# A nanobody against a PIN-family toxin

The target is the PIN-family toxin component of a toxin-antitoxin system from Candidatus Aeolococcaceae, possibly a single domain of it: MVLDTNVLVSALHFGGRPRRVFESVLRGGHRLVIGPAILSELEAVLVETFAWDAARAIAVRGELEALADHVAPREVPDVCRDPDDNQVLAIAVVGRADVIVTGDVDLLALGIFEGVAIMTVAKFDDVRPRE

The starting binder is a 124-residue nanobody: QVQLVESGGGLVQAGGSLRLSCAASERTLSSNFMGWFRQAPGKEREFVAAINWILGFTDYADSVKGRFTISRDNNKNTISLQMNSLKPEDTAVYYCAAASSRGFVRSPDEFDHWGQGTQVTVSS

Predicted structure:
């Protein structure tokens, strides 16, 4: 699965359903797919918006790179208005993810992209097995 | 080499609370999984709780969920276990343990480093 930047920020900084979804990766229930565009945005948001110490944000980035299947797409689809959303689509397709978990309305409006389902955190959490 | 040192064990009445601490000798454990196991007389070590140092995610045995809280000290080389609503069946030697795994692990065989243990006794 791909978690967009905002879902990762919610899981790491706030908690709630995004945190429970991320915990399924740590339990071996789901394969996390990630790429440079998500990692760079995550690091910047944690430091610049949420005032994380830079060393902490770098450490989290390194842990995610080690934990996940890291992919670096060469080609990015031109489907969404926001280039960052197109990066998320590219990462999911190249990484052969089954699902993108996001709150972004432009991504959600696609419903499915090249066999990759696109859904909210709430929907993904509701359809998961008991864990 | 990593050395783990537990503290905070003791005797407490049922319904009471204790806080265990574990200090690690090396700062480079920040990427490791650390946690607590316990062993009652005549039984095998059982998983209690663990925390991922970098991400801060926690895992709990069903028998302690809602009663025990694992946390990491902001000074980074110490984990703690807050044990509330203690029951006589919580009586055991509690061991701090560390693993290099990044995912959740619960088997003692997956933990590379162990402390000496601290006794927790819960009287009825």
């Amino acid at each position: 699965m791909v978690l967009d930047t905002n879902v990762l920020v919610s899981a790491l900084h706030f908690g709630g359903r995004p945190r429970r979804v991320f915990e399924s990766v740590l339990r071996g229930g789901h394969r996390l797919v990630i790429g440079p565009a998500i990692l760079s945005e995550l690091e910047a948001v944690l430091v610049e918006t949420f005032a994380w110490d830079a060393a902490r944000a770098i450490a989290v980035r390194g842990e995610l790179e080690a934990l996940a299947d890291h992919v670096a797409p060469r080609e990015v689809p031109d489907v969404c208005r926001d280039p960052d959303d197109n990066q998320v689509l590219a990462i999911a397709v190249v990484g052969r993810a089954d699902v993108i978990v996001t709150g972004d309305v432009d991504l959600l409006a696609l419903g499915i992209f090249e066999g990759v389902a696109i859904m909210t955190v709430a929907k993904f959490d509701d359809v998961r097995p008991r864990e | 080499q990593v050395q783990l040192v537990e503290s905070g064990g003791g005797l407490v009445q049922a319904g009471g609370s204790l806080r265990l601490s574990c200090a690690a000798s090396e700062r480079t454990l920040s990427s490791n999984f650390m946690g607590w196991f316990r062993q009652a007389p005549g039984k095998e070590r059982e998983f209690v709780a663990a925390i991922n140092w970098i991400l801060g995610f926690t895992d709990y045995a069903d028998s302690v969920k809602g009663r025990f809280t694992i946390s990491r000290d902001n000074n980074k080389n110490t984990i703690s276990l807050q044990m509330n609503s203690l029951k006589p069946e919580d009586t055991a030697v509690y061991y701090c343990a560390a693993a290099s795994s990044r995912g959740f692990v619960r088997s003692p065989d997956e933990f590379d480093h162990w402390g000496q243990g601290t006794q927790v006794t819960v009287s009825s």

Numbering runs sequentially along each chain, without an antibody scheme. The target site is mostly helical, with hydrophobic residues (Leu12, Phe22, Leu26, Val60, Leu67) among charged ones (Arg19, Glu23, Arg27, Glu63). The nanobody meets it mainly through CDR2 and CDR3. All structures and effects here come from computation, and none has been measured experimentally.

Mutations are always in the binder, and each variant is compared with the incumbent, the best design so far.

## The CDR2 tip and its CDR3 neighbours

The variant with L55Y and F57Y ranks far lower. In the starting design, binder Leu55 lies against target Phe22, Val60, Glu63 and Leu64, while Phe57 covers Ala11, Leu12, Arg19, Phe22, Glu23 and Leu26. With both tyrosines, no reliable binding mode emerges. Added bulk or buried hydroxyls may suit this largely hydrophobic surface poorly.

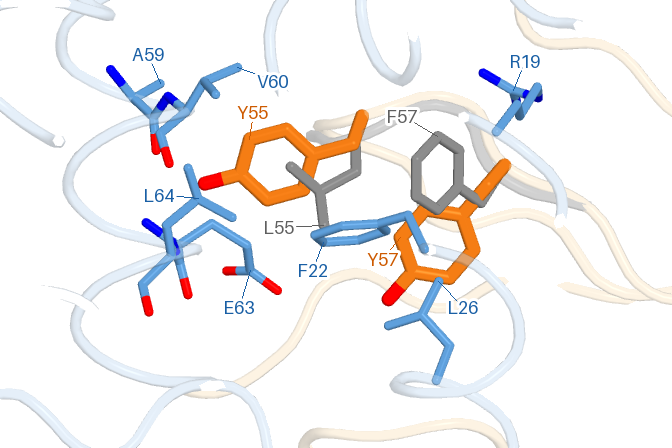
L55Y and F57Y overlaid on the earlier pose near target Phe22, Leu26 and Val60, with old side chains gray, new ones orange and target residues blue. Throughout, dashed lines are the polar contacts of just the one model drawn; the text counts only contacts that most of the models share.

L55P with R102F gives a much poorer predicted binder, which cannot be placed with confidence. Proline shortens the side chain at 55 and constrains the loop, while phenylalanine cannot replace the salt bridge from binder Arg102 to target Glu63. Either could be responsible.

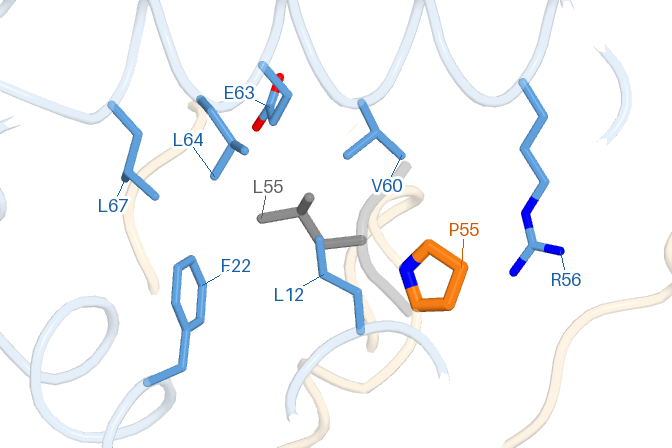
L55P overlaid on the earlier pose near target Phe22, Val60 and Leu64.

I54V is predicted to be harmless, with no real gain. Valine touches target Ala59, Val60 and Glu63 just as isoleucine does, so the extra carbon seems dispensable. The starting design remains the incumbent.

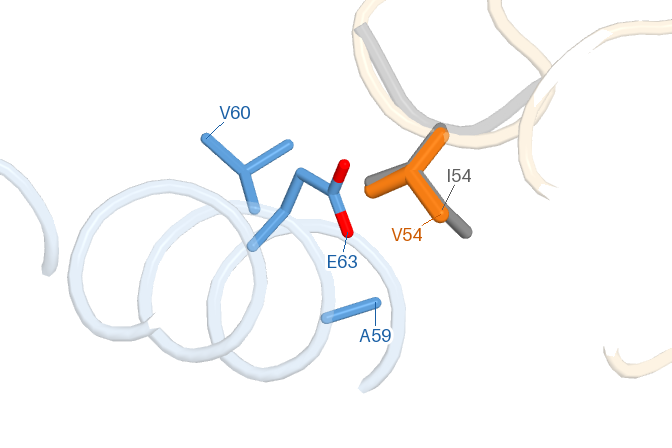
I54V beside target Ala59, Val60 and Glu63.

With I54K and F104K, the modelled interface deteriorates sharply, leaving no trustworthy pose. Binder Phe104 ordinarily rests on target Glu23, Leu26 and Arg27, with a backbone-to-backbone hydrogen bond to Leu26. Both mutations put charge where a hydrophobic side chain packs, and Lys104 might also repel Arg27.

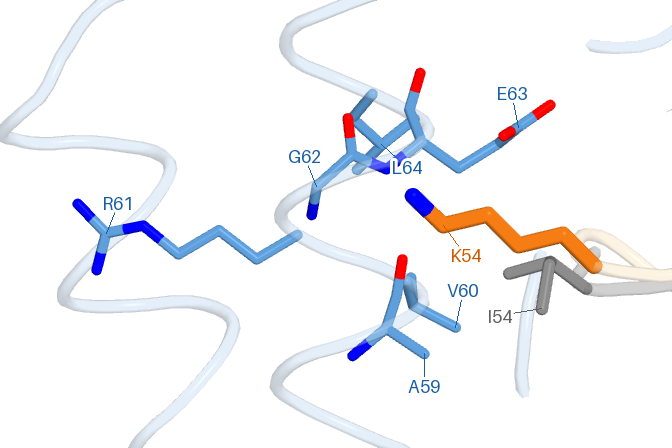
I54K overlaid on the earlier pose near target Ala59, Val60 and Glu63.

## The flanks of CDR2

T58Y ranks higher and becomes the incumbent. Threonine only grazes target Arg19, Glu23 and Arg27, and tyrosine only grazes Arg27, so the benefit is probably indirect. Binder Asn32 gains packing and a hydrogen bond with target Glu63, and the Leu55 backbone bonds to Arg19. Meanwhile Leu55 loses target Val60, and Phe57 loses Ala11 and Leu12.

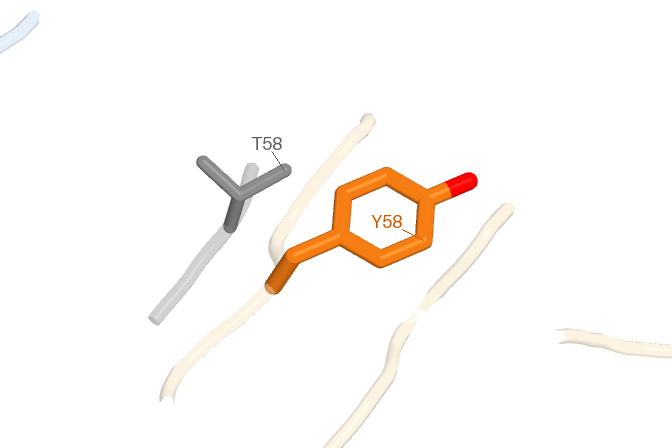
T58Y, with no target residue near enough to be drawn.

N52K is predicted to be harmful. It converts a hydrogen bond with target Glu63 into a salt bridge, but binder Asn32 stops packing against Glu63 and Phe104 loses its backbone bond to Leu26. The new charge pair apparently does not repay the disturbance around it.

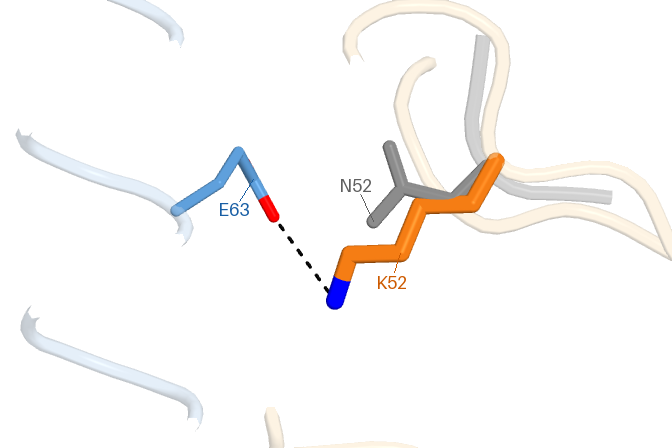
N52K beside target Glu63.

N52M with I54V makes a better predicted binder, and both are carried forward. Met52 trades the hydrogen bond to target Glu63 for hydrophobic contact with Leu26, while Val54 keeps isoleucine's partners. Binder Phe57 regains target Leu12, Arg19 and Phe22, although Leu55 loses its Arg19 bond and Leu26 contact, and Asn32 its Glu63 packing. Since I54V alone was neutral earlier, methionine is the likelier contributor, but it is never tested alone.

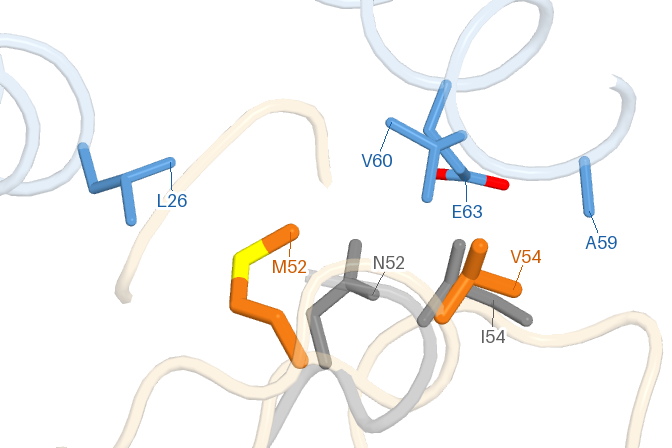
N52M and I54V with target Leu26, Ala59, Val60 and Glu63.

G56H ranks worse. The backbone hydrogen bond from position 56 to target Arg19 survives, and binder Leu55 recovers Arg19 and Leu26. However, Phe57 shifts toward target Arg27 and away from Leu12, Arg19 and Phe22. Glycine may permit a loop shape that seats this ring better.

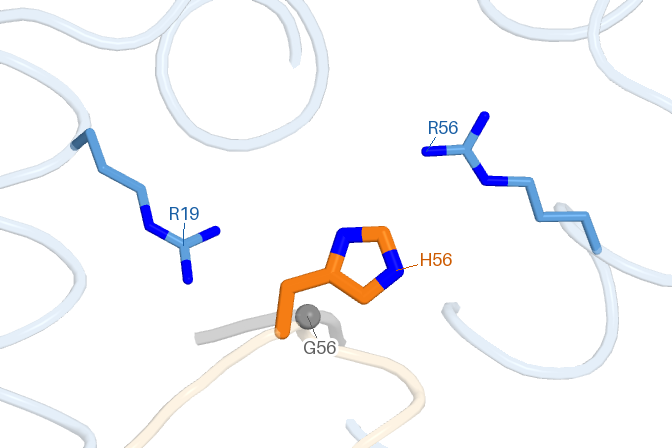
G56H near target Arg19 and Arg56.

## Around target Leu26 and Glu63

G103L with F104L leaves the ranking essentially unchanged, so the incumbent stays. Leu103 packs against target Leu26, which glycine hardly reaches. Leu104 retains phenylalanine's backbone bond to Leu26 and its contact with Leu26 and Arg27.

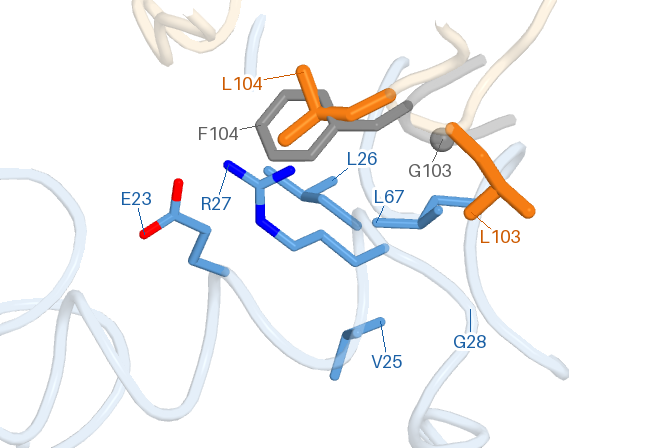
G103L and F104L near target Val25, Leu26, Arg27 and Leu67.

F104L alone ranks lower. Its target partners are the same, so the contacts do not explain the drop, though a flat ring may cover Leu26 and Arg27 more fully. Comparison with the previous variant suggests that Leu103 offsets this loss.

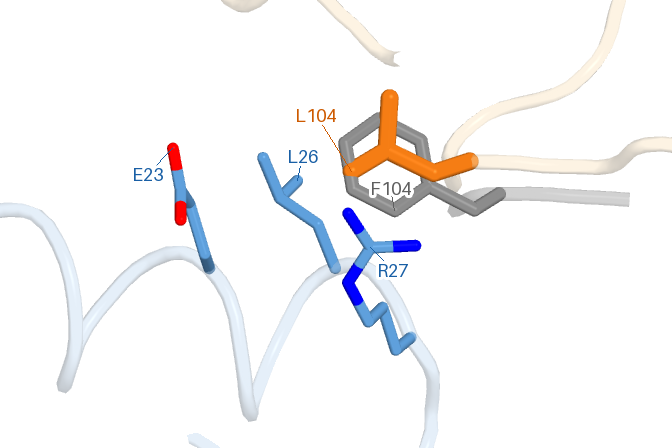
F104L beside target Glu23, Leu26 and Arg27.

F57Y with F104V is predicted to be very harmful, and no dependable pose results. Tyrosine brings a hydroxyl to the ring that sits against target Leu12, Phe22 and Leu26, while valine offers Leu26 and Arg27 even less surface than leucine. Both Tyr57 variants fare badly, but each carries a second mutation.

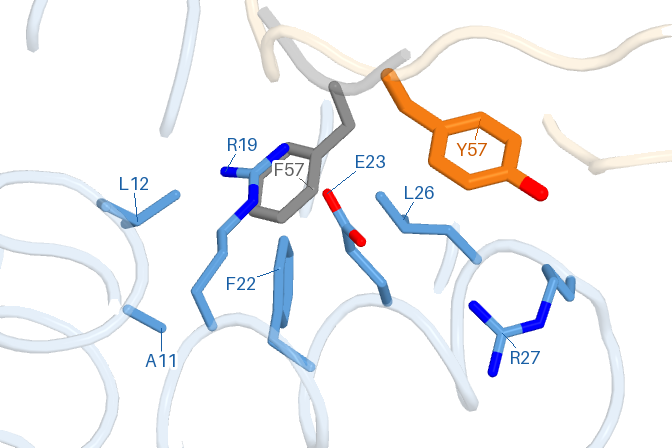
F57Y among target Leu12, Arg19, Phe22 and Leu26.

R102F with R106Y ranks far worse, again without a credible placement. In the incumbent, binder Arg102 hydrogen-bonds to the backbone of target Ala66 and Leu67, which a phenyl ring cannot do. Tyr106 removes a positive charge near target Arg27, so the loss of Arg102 is the more plausible cause, though it is not isolated.

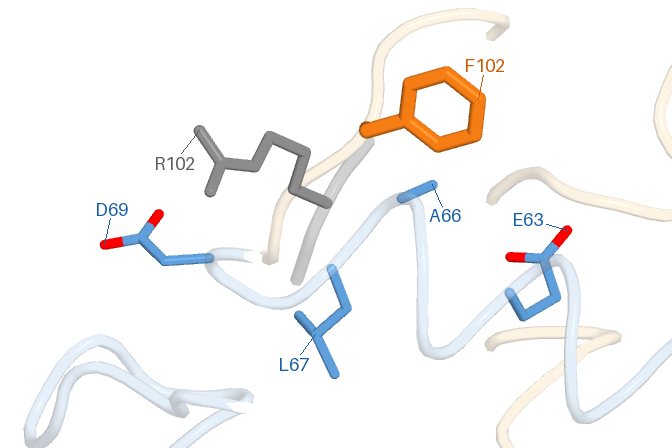
R102F overlaid on the earlier pose near target Glu63, Ala66 and Leu67.

Combining N32L and F57L yields a far poorer predicted binder whose position is uncertain. Leu32 cannot make the side-chain hydrogen bond that CDR1's Asn32 offers target Glu63, and Leu57 is probably too small to span Leu12, Phe22 and Leu26. Their separate costs are unknown.

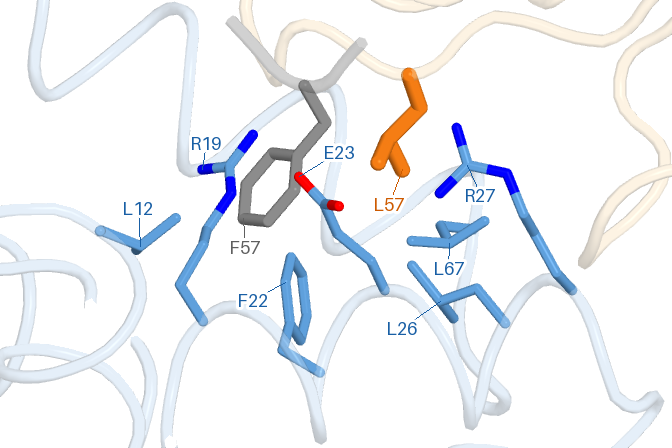
F57L among target Leu12, Phe22 and Leu26.

## The edges of the interface

With G103L and S107R, the modelled interface improves, and this variant becomes the incumbent. Leu103 again packs against target Leu26, now with Phe104 present, while neither serine nor arginine at 107 makes a lasting target contact. Binder Arg102 exchanges its bond to the Ala66 backbone for a salt bridge with Glu63, and Met52 leaves Leu26. Leu103 offers the more direct explanation, but Arg107 could act indirectly.

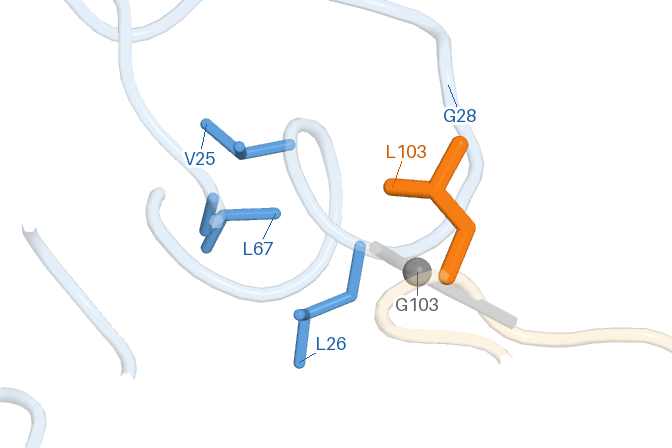
G103L near target Val25, Leu26, Gly28 and Leu67.

Y58R ranks lower. Tyrosine brushes target Arg19, Glu23 and Arg27, whereas arginine brushes only Glu23. Binder Met52 returns to target Leu26, but Gly56 loses its backbone bond to Arg19. As with T58Y, this position seems to act through its neighbours.

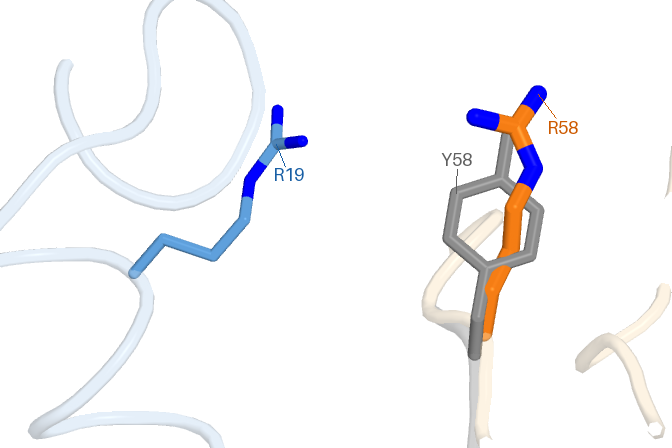
Y58R near target Arg19.

## The whole interface

The best design carries N52M, I54V, T58Y, G103L and S107R. It ranks far higher than the start, and its interface is confidently predicted.

Its sequence is: QVQLVESGGGLVQAGGSLRLSCAASERTLSSNFMGWFRQAPGKEREFVAAIMWVLGFYDYADSVKGRFTISRDNNKNTISLQMNSLKPEDTAVYYCAAASSRLFVRRPDEFDHWGQGTQVTVSS

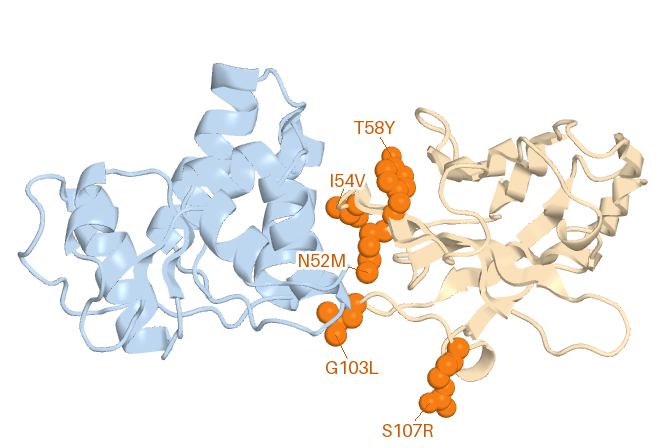
The final complex, with the target pale blue, the binder pale orange and the changed side chains as orange spheres.

The predictions favor hydrophobic CDR2 side chains: valine or isoleucine at 54 against target Ala59 and Val60, leucine at 55 against Phe22 and Val60, and phenylalanine at 57 across Leu12, Phe22 and Leu26. In CDR3, they favor Leu103 on target Leu26, and Phe104 on Leu26 and Arg27 with its backbone hydrogen bond intact.

Around this core, binder Arg102 pairs with target Glu63, Asp59 pairs with Arg27, and the Gly56 backbone bonds to Arg19. Tyrosine is preferred at 58 despite little direct contact, and methionine appears to suit 52.

The predictions argue against Lys52, His56, Arg58 and shrinking Phe104 on its own. On the weaker evidence of paired mutations, they also discourage replacing Leu55, Phe57 or Arg102, or putting lysines into the hydrophobic contacts.